Q: What chemical problem does this site on ribonuclease Z from Enterobacteriaceae pose for a nanobody?

A: Its strands carry greasy side chains and backbone groups available for hydrogen bonding, with a lysine and acidic helix residues nearby. A binder must cover the greasy surface while accommodating both kinds of charge. All structures and binding effects here are computed, not measured.

Q: The target sequence is: MPRGADILVHEAVHVPSVAKLADSIGNGKTLAEAIASHHTTIEDVGKIAREAHVKKLVLSHLVPATVTDDVWQQEAMKNYQGPVIVGHDNMTINVP

The starting nanobody, numbered sequentially rather than by an antibody scheme, is: QVQLVESGGGVVQTGDSLMLSCTVSGHTSSINELGWFRQTPRKQREFVAAISADDGLTIYGNSVKGRFTVSRDNAKNMVYLRMNSLKPEDTAVYFCAVTTNQHYGVDLPSDYDYWGQGTQVTVSS

Here is the predicted structure of the unmutated complex.
Amino acid sequence: MPRGADILVHEAVHVPSVAKLADSIGNGKTLAEAIASHHTTIEDVGKIAREAHVKKLVLSHLVPATVTDDVWQQEAMKNYQGPVIVGHDNMTINVP
Amino acid sequence: QVQLVESGGGVVQTGDSLMLSCTVSGHTSSINELGWFRQTPRKQREFVAAISADDGLTIYGNSVKGRFTVSRDNAKNMVYLRMNSLKPEDTAVYFCAVTTNQHYGVDLPSDYDYWGQGTQVTVSS
């Protein structure tokens, strides 16, 4: 975990939305648990950013794709008060 | 309030380079992100590139990655878009835009609060 870094780029999963999607295909709890075990929850990403004292959080490779930018930002902000950029697959981010 | 004026558009040939400029004035200390968009007739504005005011982080749409460079000159309150290896598909009206929001997306027109009037770039085959 980087400490004192100016910018943190991190993946995230929104577990409630994964569970909802997984329920629509008939095995939601098991699928959601498998996905969560391979990803960092957005809540934990926020805690990592706060504990590392980063000046900016950049979210990249976000699961699932159905979650809106506002939701990602709101969930991160539960634990992290700095700027949050939500990245998408159609962009390339260059950290200076 | 923030005012934006683009310049540097024109007609060029395929393979040429062009640099667009955006003069930013007003309450510039509140700006958090500066971006470039482009629009062709009958299409929505397409994200091109953005630069963060605080740390200089740059973001590019995949269609321009490796060809375009966004930069800024804080002393002059200028934002630039250097466009290399231009193609006919790059023909568009180019807009600069800024947001003053602390928590922001970067690649949608709705992410930005203030807009310039646009400058035309035309790339001939």

What does H103V/L108R do in its CDR3?

A: It is predicted to boost binding and becomes the current lead. H103 rested on target M77 and G82, whereas valine only grazes target V84 and I85. L108 had no steady partner, but arginine forms a salt bridge with target D69, a plausible source of the gain.

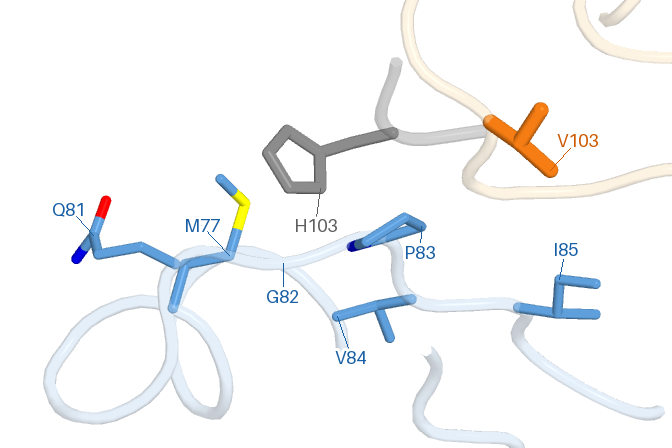
H103V near target M77, G82, V84 and I85, with old side chains gray, new ones orange and target residues blue. In every panel, a dashed line is a polar contact in that particular model; the description keeps to bonds found in a majority of the models.

Q: What about D107S/R108Y, also in CDR3?

A: Predicted affinity decreases. Serine gives up aspartate's hydrogen bond to target H88 and most of its packing on H88 and M91. Tyrosine lies against target D69 and H88 but cannot replace the salt bridge.

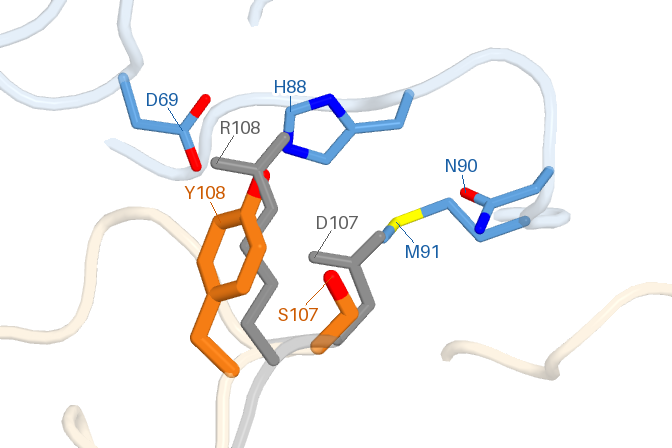
D107S/R108Y near target D69, H88 and M91.

Q: And G56T/L57I in CDR2?

A: Computed binding goes down. Binder G56 skimmed target P96, while L57 nestled against target I93, V95 and P96. The variant has no reliable pose, so its contacts offer no explanation.

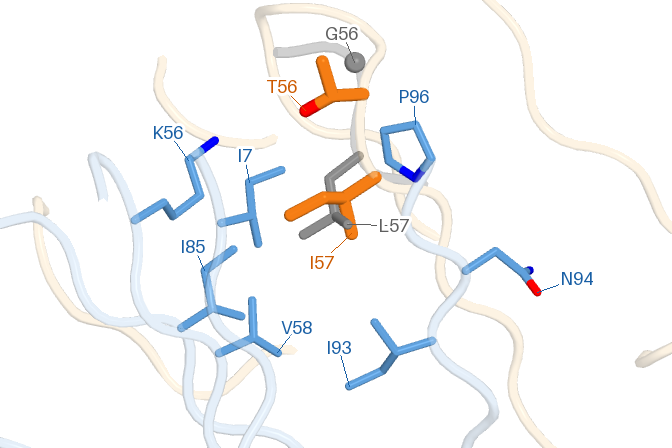
G56T/L57I near target I93 and P96.

Q: How does D55E/R108Y fare?

A: It is inferior by the score. In CDR2, D55 touched target I7 and paired with target K56; the longer glutamate holds neither. Tyrosine trades the salt bridge to target D69 for hydrogen bonds and packing with D69 and H88. Binder E33 picks up target K56 as binder D54 releases it.

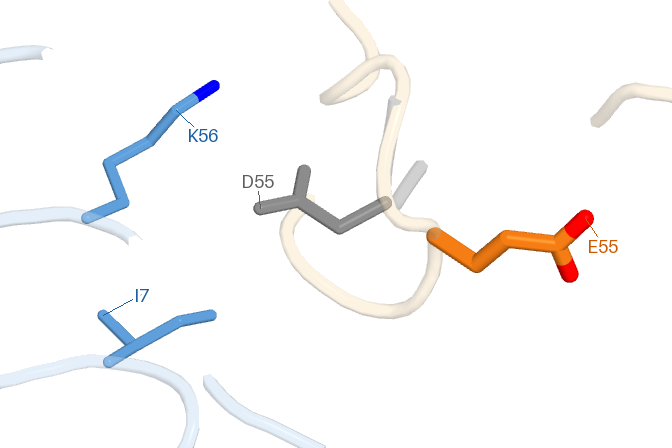
D55E near target I7 and K56.

Q: What happens with D55G/D107S?

A: Predicted affinity decreases sharply. Both mutations remove carboxylates, which had engaged target K56 and H88 respectively. No dependable pose emerges, and the blame cannot be divided.

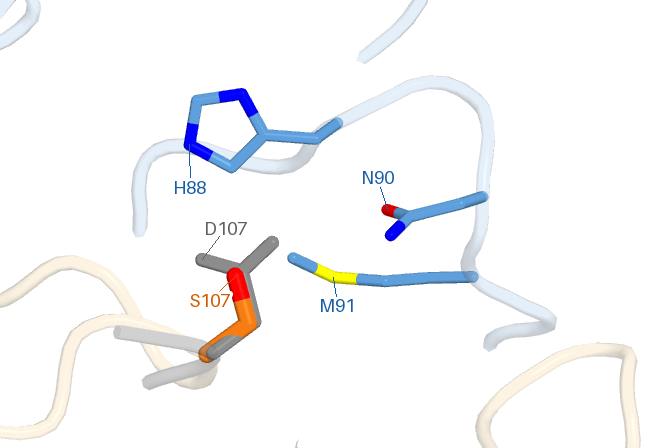
D107S near target H88 and M91.

Q: And G105S/S110R in CDR3?

A: Computed binding goes up greatly, making this the current lead. Glycine had no steady contact, while serine packs against target D69 and hydrogen-bonds to it. Binder position 110 lacks a stable partner before and after, and binder R108 switches from target D69 to D70. The serine may matter most, though arginine's charge could also suit this acidic patch.

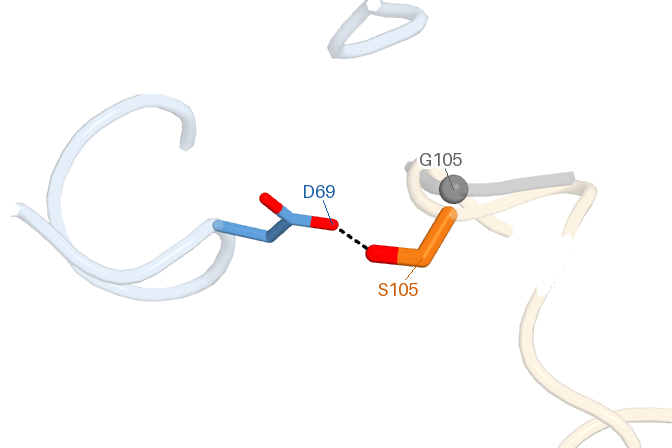
G105S beside target D69.

Q: What does L57F/Y104N do?

A: It is predicted to bind far more weakly. L57 covered target I7, I93, V95 and P96. In CDR3, Y104 lay along target D69, D70, Q73 and V86, hydrogen-bonding to D70 and the V86 backbone. Two well-connected residues change at once, and the new pose is too uncertain to interpret.

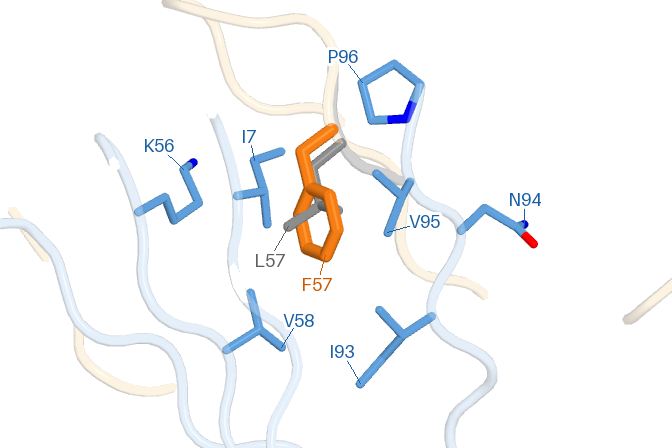
L57F near target I7, I93, V95 and P96.

Q: And D55V/L57F?

A: Computed binding goes down steeply. Valine loses the salt bridge to target K56 and only brushes target D6. Phenylalanine leaves target P96 and reaches K56, V58 and I85, so broader contact need not mean a better fit.

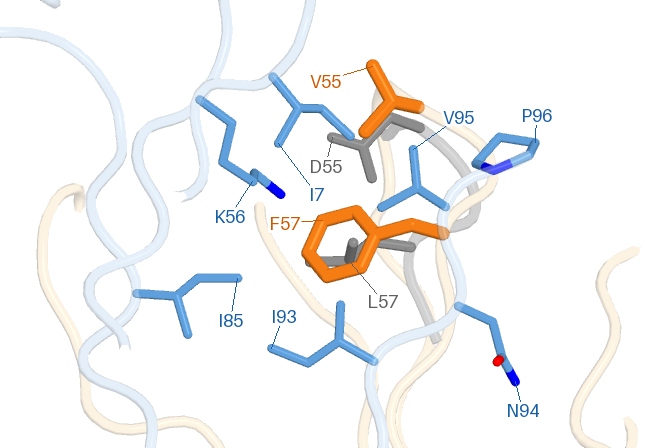
D55V/L57F near target I7, K56, I85 and P96.

Q: How about S105I/R110A?

A: It is predicted to diminish binding greatly. Isoleucine packs on target D69 and V86 but has no hydroxyl to offer the carboxylate. Alanine, like R110, makes no steady contact, though removing a positive charge could also matter.

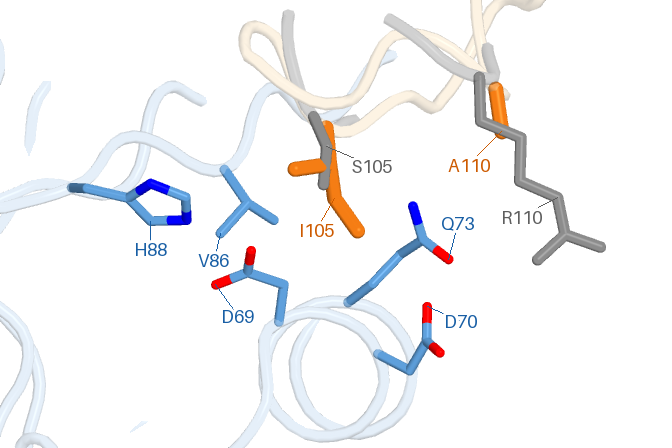
S105I/R110A near target D69, D70 and V86.

Q: What comes of I59K/R108L?

A: Predicted affinity decreases steeply, and the pose is unreliable. In CDR2, I59 sat on target M91 and I93, a greasy surface probably ill suited to lysine. Leucine also cannot reproduce the salt bridge from binder R108 to target D70.

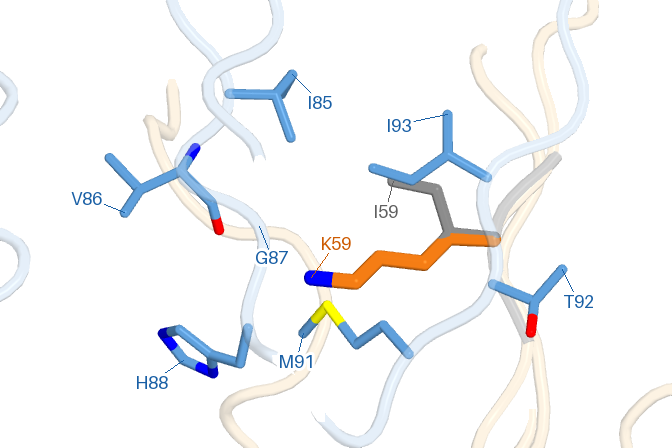
I59K, laid onto the earlier design's pose, near target M91 and I93.

Q: And I59V/S105N?

A: This design is far inferior by the score. Valine still touches target M91 and I93, and asparagine keeps a hydrogen bond to target D69 while adding contact with V86. The contacts do not explain the drop.

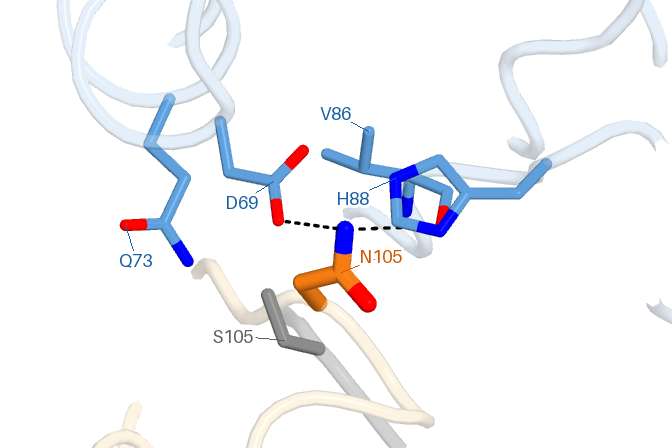
S105N near target D69 and V86.

Q: What does S52T/Y104R do?

A: It is predicted to bind much more weakly. In CDR2, threonine loses serine's hydrogen bond to target K56. Arginine only skims target Q73 and the V84 to V86 strand, giving up tyrosine's packing and hydrogen bonds. Positive charge near the acidic helix apparently does not suffice.

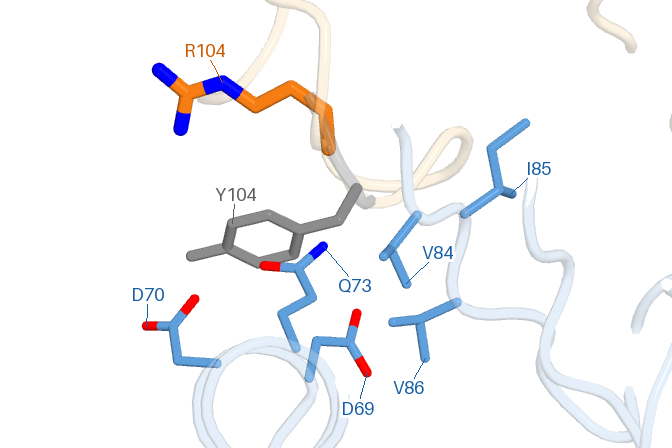
Y104R near target D69, D70, Q73 and V86.

Q: How does D55G/V106P compare?

A: Computed binding is about unchanged, so the current lead stays. Glycine drops the contacts with target I7 and K56. In CDR3, proline keeps valine's packing on target I85 and adds M91, while binder D107 and R108 gain hydrogen bonds to target N90 and Q73. The D55 salt bridge therefore seems dispensable, at least with this compensation.

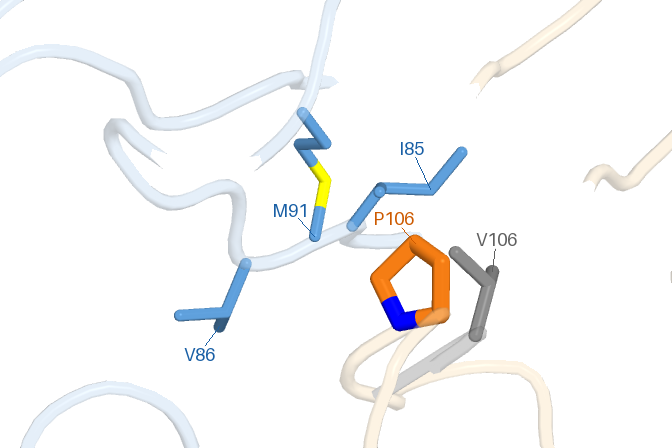
V106P near target I85 and M91.

Q: And Y104K/V106Y?

A: Predicted affinity decreases greatly. Lysine forms a salt bridge with target D70 and keeps the backbone bond to V86, but sheds much of the ring's packing. Y106 touches target I85 as valine did. Binder S105 also loses its hydrogen bond to target D69, which may add to the cost.

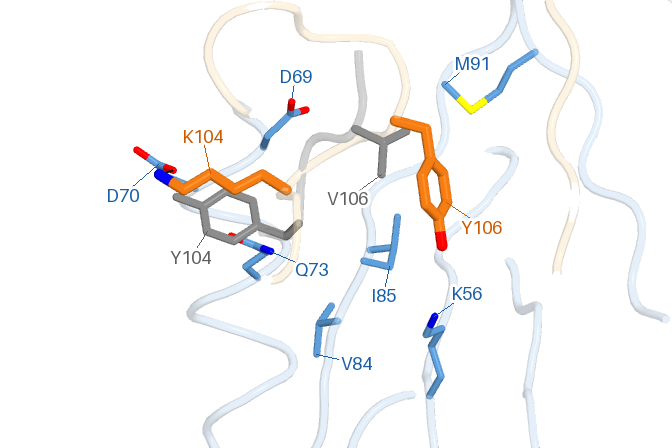
Y104K/V106Y near target D69, D70 and I85.

Q: What about D54Q/S105H?

A: It is predicted to diminish binding severely. In CDR2, neutral glutamine loses the salt bridge to target K56. Histidine hydrogen-bonds to the backbone of target D69 and to Q73, and packs more widely than serine, yet that does not rescue the pair.

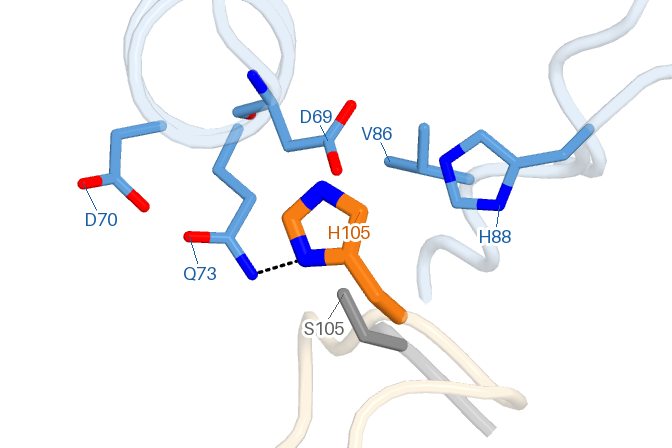
S105H near target D69, Q73 and V86.

Q: And G56M/L57Y?

A: Computed binding goes down. Methionine reaches target D6 and I7, where glycine only grazed P96. Tyrosine retains target I7 but abandons I93, V95 and P96, suggesting a poorer fit than leucine. Binder S52 and D55 also lose their bonds to target K56.

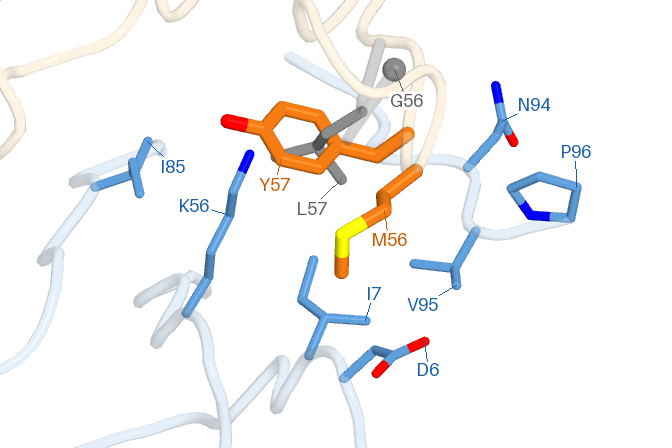
G56M/L57Y near target D6, I7, V95 and P96.

Q: What happens with D55E/S105G?

A: The pair is predicted to bind far more weakly. Glutamate keeps target I7 and the K56 salt bridge, although binder E33 replaces D54 as another partner for that lysine. Glycine loses serine's hold on target D69, plausibly the greater cost.

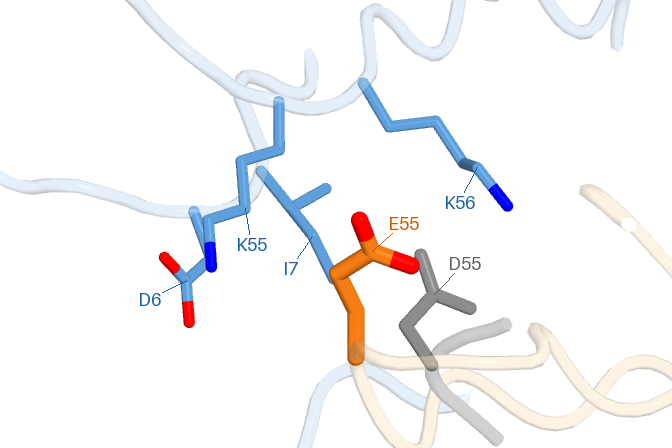
D55E near target I7 and K56.

Q: And E33D/G56E?

A: Predicted affinity increases, and this becomes the current lead. In CDR1, either acid only grazes target K56 and I85. Binder E56 packs on target P96, which glycine merely skimmed, while binder L57 releases P96 and D107 loses its hydrogen bond to target H88. The new packing may help, but neither mutation is isolated.

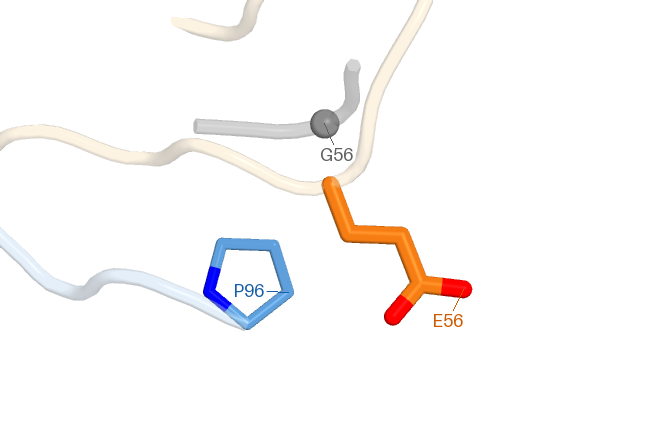
G56E beside target P96.

Q: Which design is best overall?

A: That one, carrying E33D/G56E/H103V/G105S/L108R/S110R. It has a confidently modelled interface and is predicted to bind far more tightly than the start.

Its sequence is: QVQLVESGGGVVQTGDSLMLSCTVSGHTSSINDLGWFRQTPRKQREFVAAISADDELTIYGNSVKGRFTVSRDNAKNMVYLRMNSLKPEDTAVYFCAVTTNQVYSVDRPRDYDYWGQGTQVTVSS

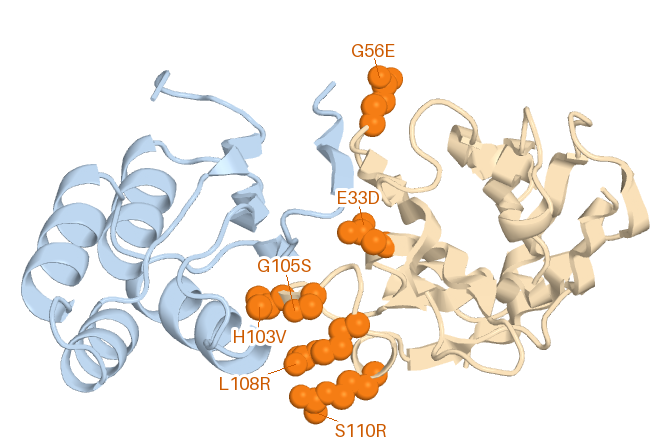
The final complex, with the target pale blue, the binder pale orange and side chains that differ from the start as orange spheres.

Q: What does this target want from a binder?

A: The predictions favor backbone pairing along two stretches: binder T58, Y60 and N62 with target N94, T92 and N90, and binder Q102, Y104 and V106 with target V84 and V86. Binder L57, I59 and V106 supply aliphatic cover for target I7, I85, M91, I93 and V95. The tyrosine at binder 104 packs on target I85, and E56 rests on target P96.

Around that core, they favor small polar or acidic residues at binder 52, 54 and 55 facing target K56, with some freedom at 55. The acidic helix suits serine at binder 105, against target D69, and arginines at 108 and 110, both paired with target D70 in the final model.

They disfavor aromatics at binder 57, lysine at 59, serine at 107, and replacing Y104, S105 or R108. Since the mutations come in pairs, these are tendencies rather than separately established effects.